# Changing a minibinder against a Tir chaperone family protein

The target is a Tir chaperone family protein from the Vibrio harveyi group.

Target sequence: MGNLTNCFQLLLKKVGLNANAKDLNKEIISLEIGNFTYHFKEFPKGHLIIYSLLDNESKVSSDTQLNALNENHFSEQLVQPIFSYDQKNEKFILWNRQSIPLITEQTILDQLEAMVSSTEAIQAKLNKNETDEQLSVPPRALHTISG

Starting binder: MDKLLKEIEYPAPPNPKPGEPRRASLRLYEDEDGNKYIVLTLYYESPDGKPYKIKLFFDEDEFEAAYNLFRSYLQ

Folding the sequences together gives this model.
């Protein structure tokens, strides 16, 4: 809990938002940028995870899934996001993680920018299969991503 | 899609500076299982003009706990 607010405060300072993260006393803090929402959580202990839920119909072709999995290949992105499937909530999820003691204003921004870039790219791949452009995902499901 | 049951908007302070909050909203939703939750959204614009929204989510128990806490300090 306290680690999340400290990390989020570094990001707020870096991007110039005048907010006090200690007033945001929650186990998950969410940040909407453009059409996507990025969720910040300490998990496991001592680590900051940022994740996004991708919009899809219940069916995505195998070829589309393999194409999306190619984004897990070696990349030049710092804190490379991992594409995965949350079976409990039946949602594709993109997430990355870094060790909290190593976090600075720049590395948390890098972590977020990697998530923004990869979320947009993978959502575009999923949209070619389903033709849906975007969905808003209620964070109630986020409380169940505790694994 | 979760059902929006109620929405309250809170206006920005007059003459907000870059990076300061623009407005806030409180929205009550009901999911498909009938569970209710509240989303607090804080609207910001960074100094370079980019919009950001900070969202906090409360289930019924979390919101009730917050109310009871503040109520005890107001007495």
């Amino acid at each position: 809990m306290g680690n999340l607010t400290n990390c989020f405060q570094l990001l707020l300072k870096k991007v110039g938002l005048n907010a006090n993260a200690k007033d945001l006393n929650k186990e998950i803090i969410s940040l909407e940028i453009g059409n996507f929402t990025y969720h910040f959580k300490e998990f496991p202990k001592g680590h900051l995870i940022i994740y996004s839920l991708l919009d899809n119909e219940s069916k995505v072709s195998s070829d589309t899934q393999l194409n999306a999995l190619n984004e897990n290949h070696f990349s030049e992105q710092l804190v490379q996001p991992i594409f995965s499937y949350d079976q409990k909530n039946e949602k594709f999820i993109l997430w990355n993680r870094q060790s909290i003691p190593l976090i600075t204003e720049q590395t948390i921004l890098d972590q977020l920018e990697a998530m923004v870039s990869s979320t947009e790219a993978i959502q575009a791949k999923l949209n070619k299969n389903e033709t849906d452009e975007q969905l808003s995902v209620p964070p109630r499901a986020l409380h169940t991503i505790s694994g | 899609m979760d059902k929006l049951l109620k929405e309250i908007e809170y206006p920005a302070p007059p003459n907000p500076k870059p990076g300061e909050p623009r407005r806030a909203s409180l929205r009550l939703y009901e999911d498909e299982d009938g569970n209710k939750y509240i989303v607090l959204t804080l609207y910001y614009e960074s100094p370079d003009g980019k919009p950001y929204k900070i969202k906090l989510f409360f289930d019924e128990d979390e919101f009730e706990a917050a109310y009871n806490l503040f109520r005890s300090y107001l007495q």

All structures and binding outcomes here are computed predictions, not measurements.

## Lys55 to Met

On the binder's fourth strand, Lys55 forms a backbone hydrogen bond with target Ser30 and a salt bridge with target Glu32. Would Met here make the binder better?

Result: Probably not; it looks worse, and the starting design remains the current lead.

Met keeps the backbone bond and rests against target Ser30, Glu32 and Thr37. In this design, that packing apparently cannot replace the charge pair.

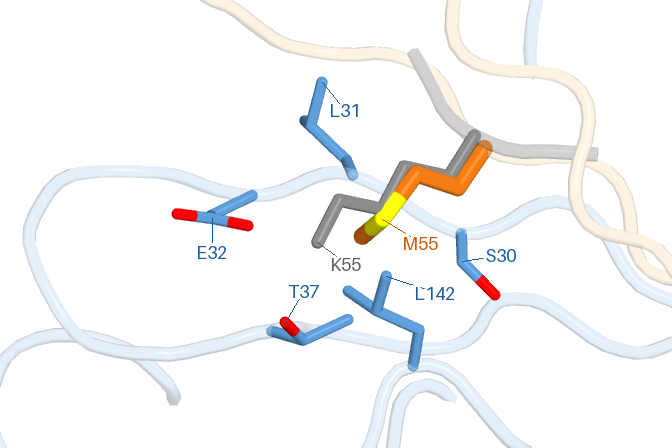
Lys55 to Met near target Ser30, Glu32 and Thr37, with the old side chain gray, the new one orange and target residues blue. Throughout, dashed lines are the polar contacts of just the one model drawn; the description keeps to bonds found in a majority of the models.

## Ile54 to Thr and Phe57 to Tyr

On the same strand, Ile54 contacts target Phe8 and Leu24, while the backbone of Phe57 hydrogen bonds to target Lys26. In what direction, if any, would Thr54 and Tyr57 move binding?

Result: Sharply downward, the prediction says.

No reliable bound arrangement emerges. Putting polar Thr against a hydrophobic patch is a plausible cause, but neither change is tested alone.

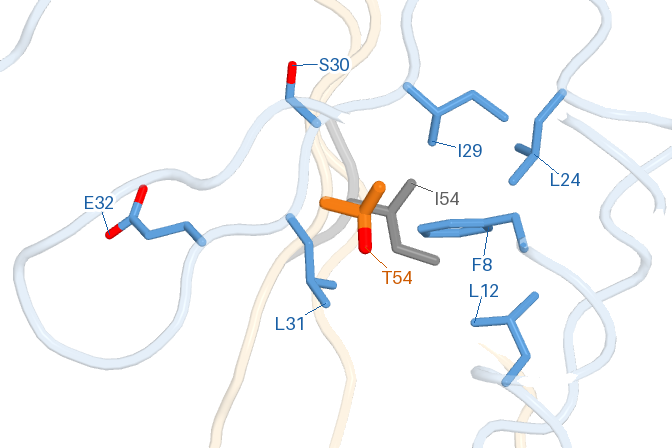
Ile54 to Thr, overlaid on the earlier pose near target Phe8, Leu12 and Leu24.

## Lys55 to Ala

Ala trims the binder's Lys55, a partner of target Glu32, to a methyl group. Verdict on this change?

Result: Predicted to be strongly detrimental.

The mutant cannot be placed with confidence. Ala gives up reach as well as charge, which may explain why it fares worse than Met.

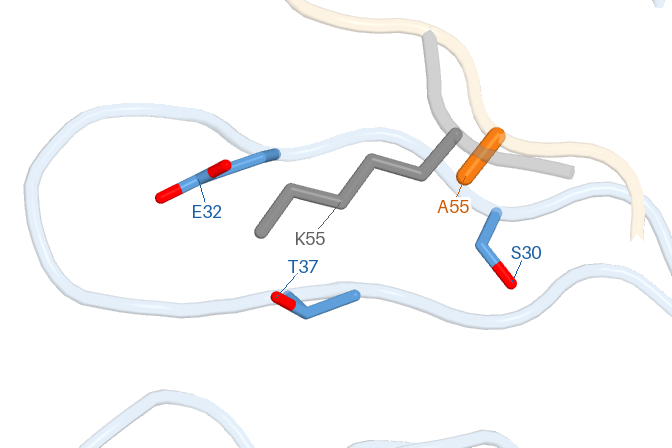
Lys55 to Ala near target Ser30, Glu32 and Thr37.

## Glu20 to Lys

Glu20, in a binder loop, only grazes target Asn18. Would reversing its charge with Lys improve the binder?

Result: Probably not; it looks worse.

Lys also just brushes Asn18, while binder Ile54 loses contact with target Leu24. The local contacts do not explain the decline.

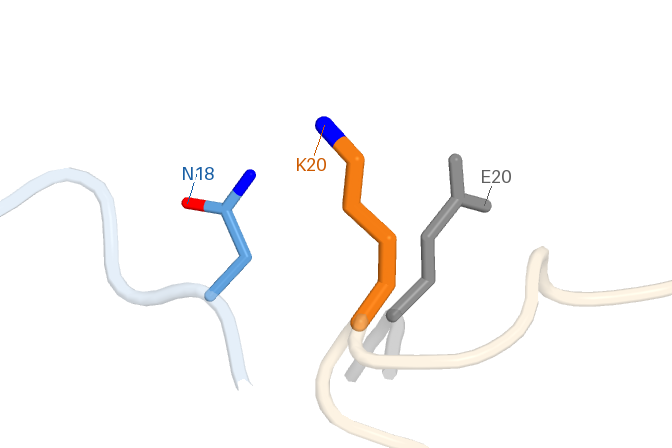
Glu20 to Lys beside target Asn18.

## Ser46 to Met and Lys55 to Phe

Ser46, on the binder's third strand, scarcely reaches target Val15 and Leu17, and Lys55 pairs with target Glu32. Which way, if any, would Met46 and Phe55 move binding?

Result: Downward, as modelled.

Met settles against Val15 and Leu17, and Phe against target Ser30, Glu32 and Thr37. However, the salt bridge goes, and binder Ile54 and Leu56 lose target Leu24 and Lys26, respectively. These losses may outweigh the new packing, though neither change can be singled out.

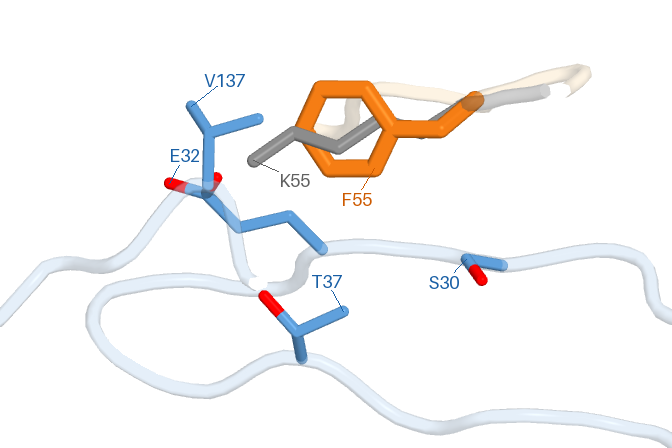
Lys55 to Phe near target Ser30, Glu32 and Thr37.

## Leu42 to Trp

Leu42, also on the third strand, makes only glancing contact with target Leu24. Verdict on a bulkier Trp?

Result: Predicted to be beneficial. This mutant becomes the current lead.

Trp lies against target Asp23. Binder Tyr44 trades target Ala19 for Asn18, hydrogen bonding to its backbone, and Ile54 trades target Leu24 for Leu12. The larger ring seems to span a gap and adjust the neighboring fit.

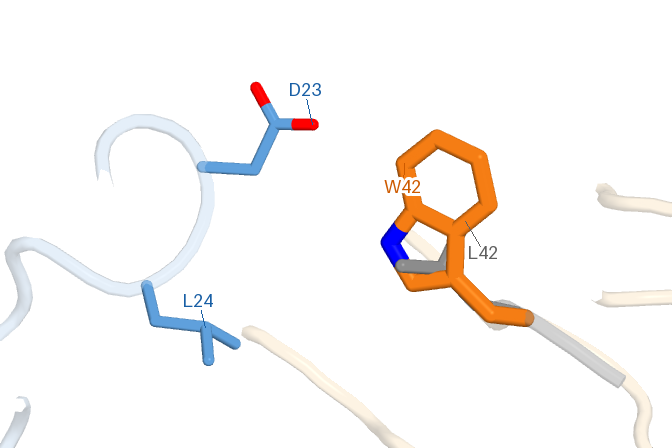
Leu42 to Trp beside target Asp23 and Leu24.

## Tyr44 to Lys

Further along that strand, Tyr44 contacts target Leu17 and Asn18 and bonds to the latter's backbone. Would Lys make a better binder?

Result: Probably not; it looks far worse.

The prediction finds no convincing placement. A flexible, charged chain is likely a poor substitute for a ring against hydrophobic Leu17.

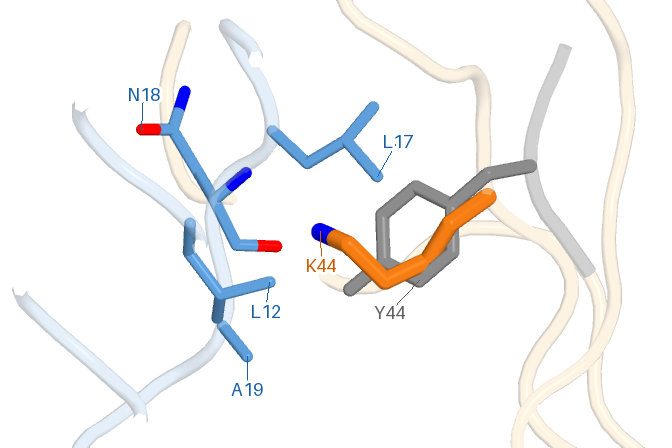
Tyr44 to Lys, overlaid on the earlier pose near target Leu17, Asn18 and Ala19.

## Tyr52 to Asp

Tyr52, on the binder's fourth strand, covers target Leu17 and Ile33. In what direction, if any, would Asp move binding?

Result: Downward, by prediction.

The binder shifts, bringing its Pro51 against target Leu31 and Ile33. Asp gains a backbone hydrogen bond with target Glu32 but puts two negative charges close together. Repulsion and lost ring packing probably both contribute.

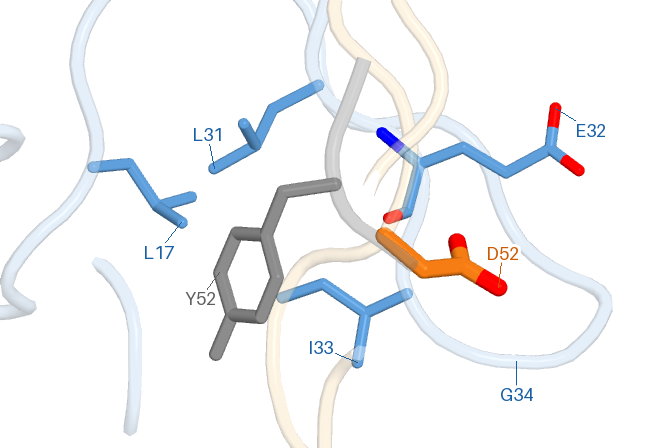
Tyr52 to Asp near target Leu17, Leu31, Glu32 and Ile33.

## Glu62 to Phe

Glu62, on the binder's helix, forms a salt bridge with target Lys26. Verdict on Phe here?

Result: Strongly detrimental in the prediction.

Phe finds no lasting contact with the target. The charge pair appears important, and the ring offers nothing in exchange.

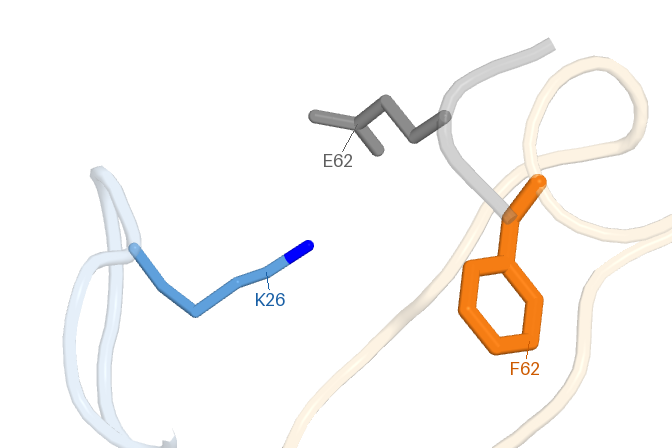
Glu62 to Phe near target Lys26.

## Tyr52 to Lys and Glu62 to Arg

Binder Tyr52 sits on target Leu17 and Ile33, and Glu62 pairs with target Lys26. Would Lys52 and Arg62 improve the binder?

Result: Probably not; it looks much worse.

No dependable complex emerges. Lys brings charge to a hydrophobic patch, and Arg could repel Lys26. Either or both might be responsible.

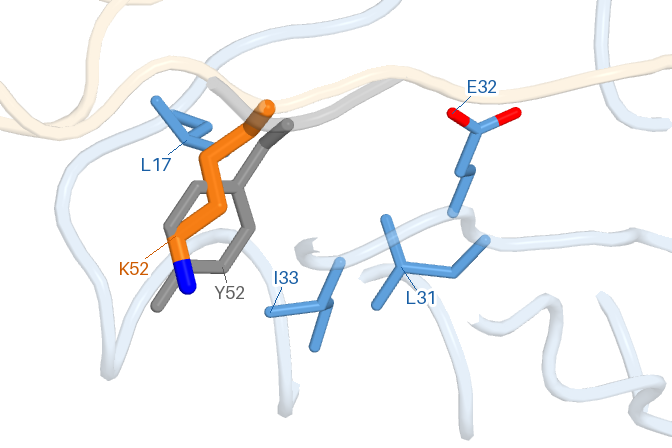
Tyr52 to Lys, overlaid on the earlier pose near target Leu17, Leu31 and Ile33.

## Leu28 to Ile and Phe58 to Tyr

Leu28, on the binder's second strand, has no consistent target contact, while Phe58, on the fourth, leans on target Lys26. Which way, if any, would Ile28 and Tyr58 move binding?

Result: Upward, as computed. Both changes join Trp42 in the current lead.

Ile28 stays out of the interface, and Tyr58 still meets Lys26. Elsewhere, binder Asp31 gains a salt bridge with target Arg140, Tyr37 contacts that same arginine, and Leu69 reaches target Asp23. The benefit may be an indirect adjustment of fit, and cannot be assigned to either change.

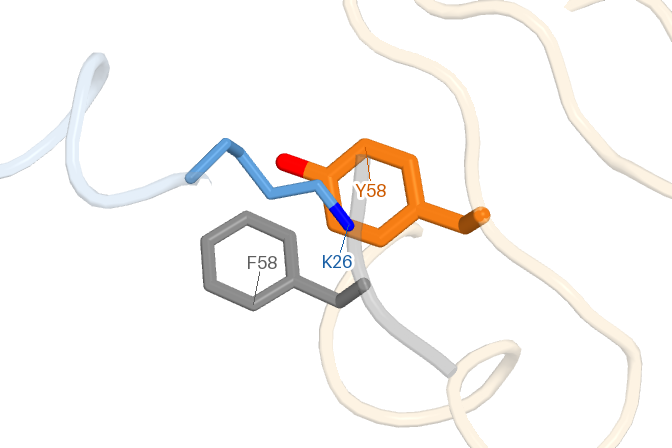
Phe58 to Tyr beside target Lys26.

## Tyr52 to Asp, with Ile28 and Tyr58 in place

In the current lead, Tyr52 touches target Leu17, Leu31 and Ile33. Verdict on Asp in this setting?

Result: Predicted to be severely detrimental.

The binder docks differently, leaving Asp without a stable target partner. A short acid seems unable to stand in for the ring on this hydrophobic patch.

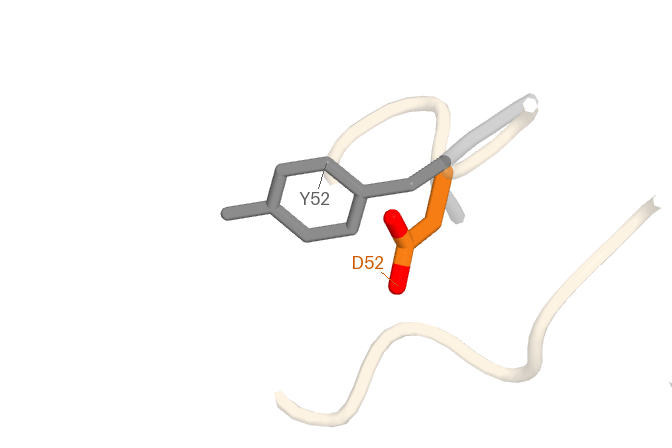
Tyr52 to Asp, with the old binder overlaid on the new pose and no target residue close enough to draw.

## Lys55 to Met, with Ile28, Trp42 and Tyr58 in place

Binder Lys55 now lies against target Ser30 as well as Glu32, with its backbone bond and salt bridge intact. Would Met make this binder better?

Result: Probably not; it looks about unchanged, so Lys stays.

Met again keeps the backbone bond and contacts target Ser30, Glu32 and Thr37. The improved interface may depend less on this salt bridge than the starting one does.

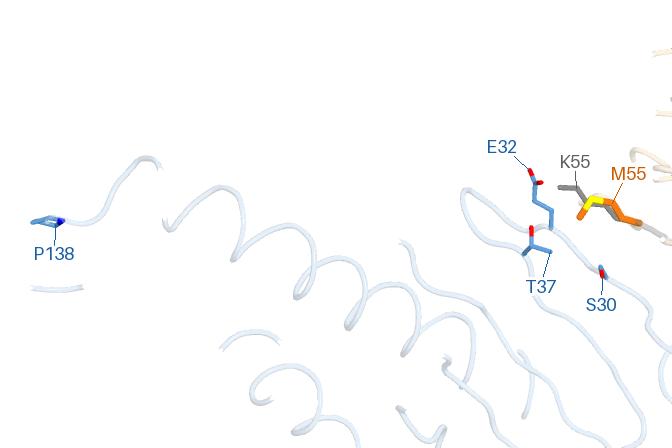
Lys55 to Met near target Ser30, Glu32, Thr37 and Pro138.

## Tyr44 to Phe

Binder Tyr44 rests on target Leu17 and Asn18 and hydrogen bonds to the Asn18 backbone. In what direction, if any, would Phe, which lacks the hydroxyl, move binding?

Result: No clear direction; predicted binding stays put, and Tyr is retained.

Phe keeps Leu17 but loses Asn18, and binder Asp31 and Tyr37 let go of target Arg140. Together with the Lys44 mutant, this suggests the ring matters more than its hydroxyl.

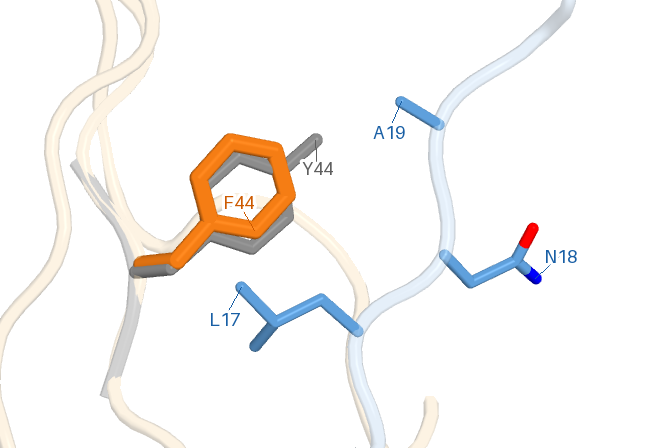
Tyr44 to Phe near target Leu17, Asn18 and Ala19.

## Tyr37 to Lys and Tyr52 to Arg

Tyr37, on the binder's third strand, contacts target Arg140, while Tyr52 covers target Leu17, Leu31 and Ile33. Verdict on Lys37 with Arg52?

Result: Strongly detrimental, as modelled.

The binder takes a different position. Lys37 has no regular target contact, while Arg52 touches target Ile33 and Val116 and forms a salt bridge with target Glu113. Losing the Tyr52 ring is a likely cause, given the Asp mutants, but Lys37 may contribute.

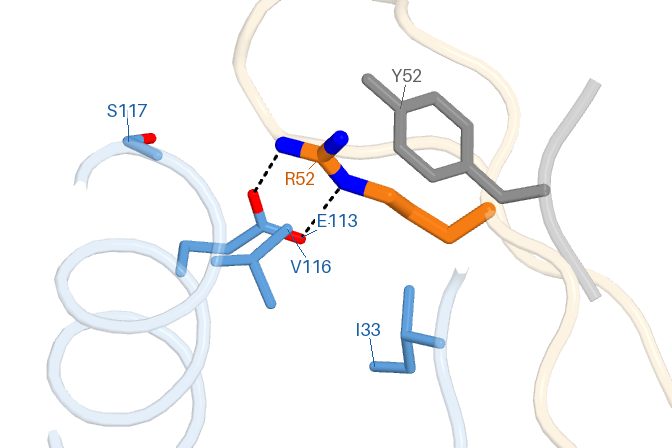
Tyr52 to Arg, with the old binder overlaid on the new pose near target Ile33, Glu113 and Val116.

## Tyr58 to Pro

Tyr58 sits on the binder's fourth strand against target Lys26. Would Pro improve the binder?

Result: Probably not; it looks far worse.

The binder's placement becomes uncertain. Pro removes both the aromatic ring and a backbone hydrogen bond donor, and may distort the strand that pairs with the target.

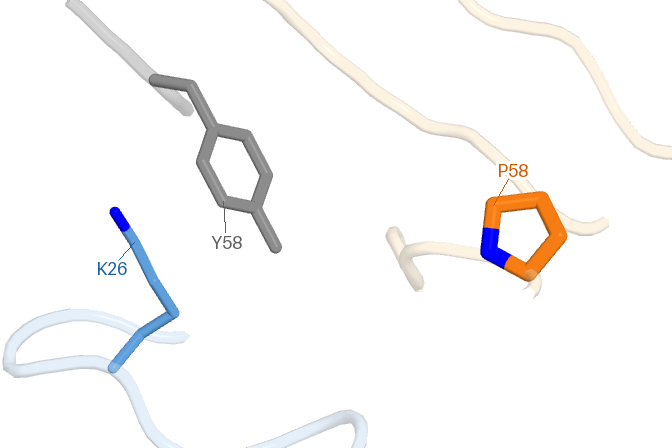
Tyr58 to Pro, overlaid on the earlier pose beside target Lys26.

## Arg23 to Lys and Lys55 to Met

Arg23, on the binder's second strand, makes no sustained target contact, while Lys55 engages target Ser30 and Glu32. Which way, if any, would Lys23 and Met55 move binding?

Result: Neither way; the prediction stays about level, and neither change is kept.

Lys23 likewise finds no partner. Met keeps the backbone bond and touches target Ser30 and Thr37, again suggesting that a long, uncharged chain suffices in this lead.

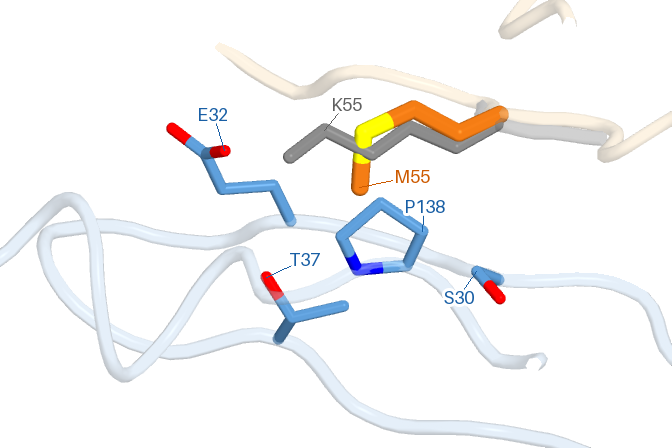
Lys55 to Met near target Ser30, Glu32 and Thr37.

## What this target wants from a binder

The best design carries Leu28 to Ile, Leu42 to Trp and Phe58 to Tyr. It is predicted to be far better than the start, with a confidently modelled interface.

Final binder: MDKLLKEIEYPAPPNPKPGEPRRASLRIYEDEDGNKYIVLTWYYESPDGKPYKIKLFYDEDEFEAAYNLFRSYLQ

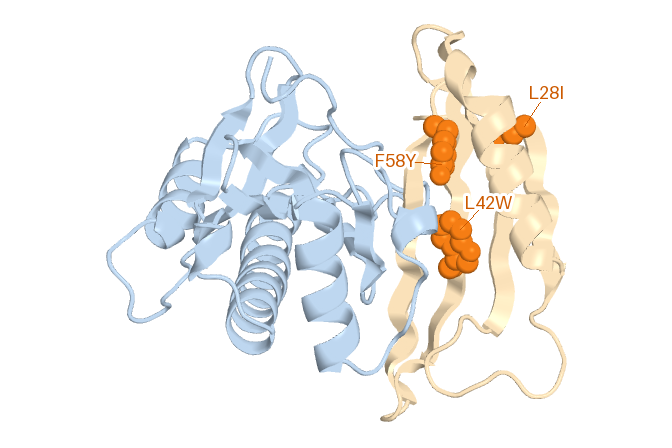
The final complex, with the target pale blue, the binder pale orange and changed side chains as orange spheres.

The predictions favor an intact fourth strand, with binder Lys53 and Lys55 bonding backbone to backbone with target Glu32 and Ser30. Lys is the safest choice at position 55: Met matches it only in the improved design, and Ala does badly in the starting one.

Around that strand, they favor hydrophobic side chains on the binder: Tyr52 over target Leu17, Leu31 and Ile33, Tyr or Phe at position 44 against target Leu17, and probably Ile54 against target Phe8 and Leu12. They also favor a bulky Trp42 reaching target Asp23, and an acidic Glu62 with an aromatic residue at 58 to meet target Lys26. The contacts with target Arg140 look dispensable.

The predictions argue against putting charge in place of the binder's rings at 44 and 52, removing the acid at 62, turning Glu20 into Lys, or interrupting the strand with Pro at 58.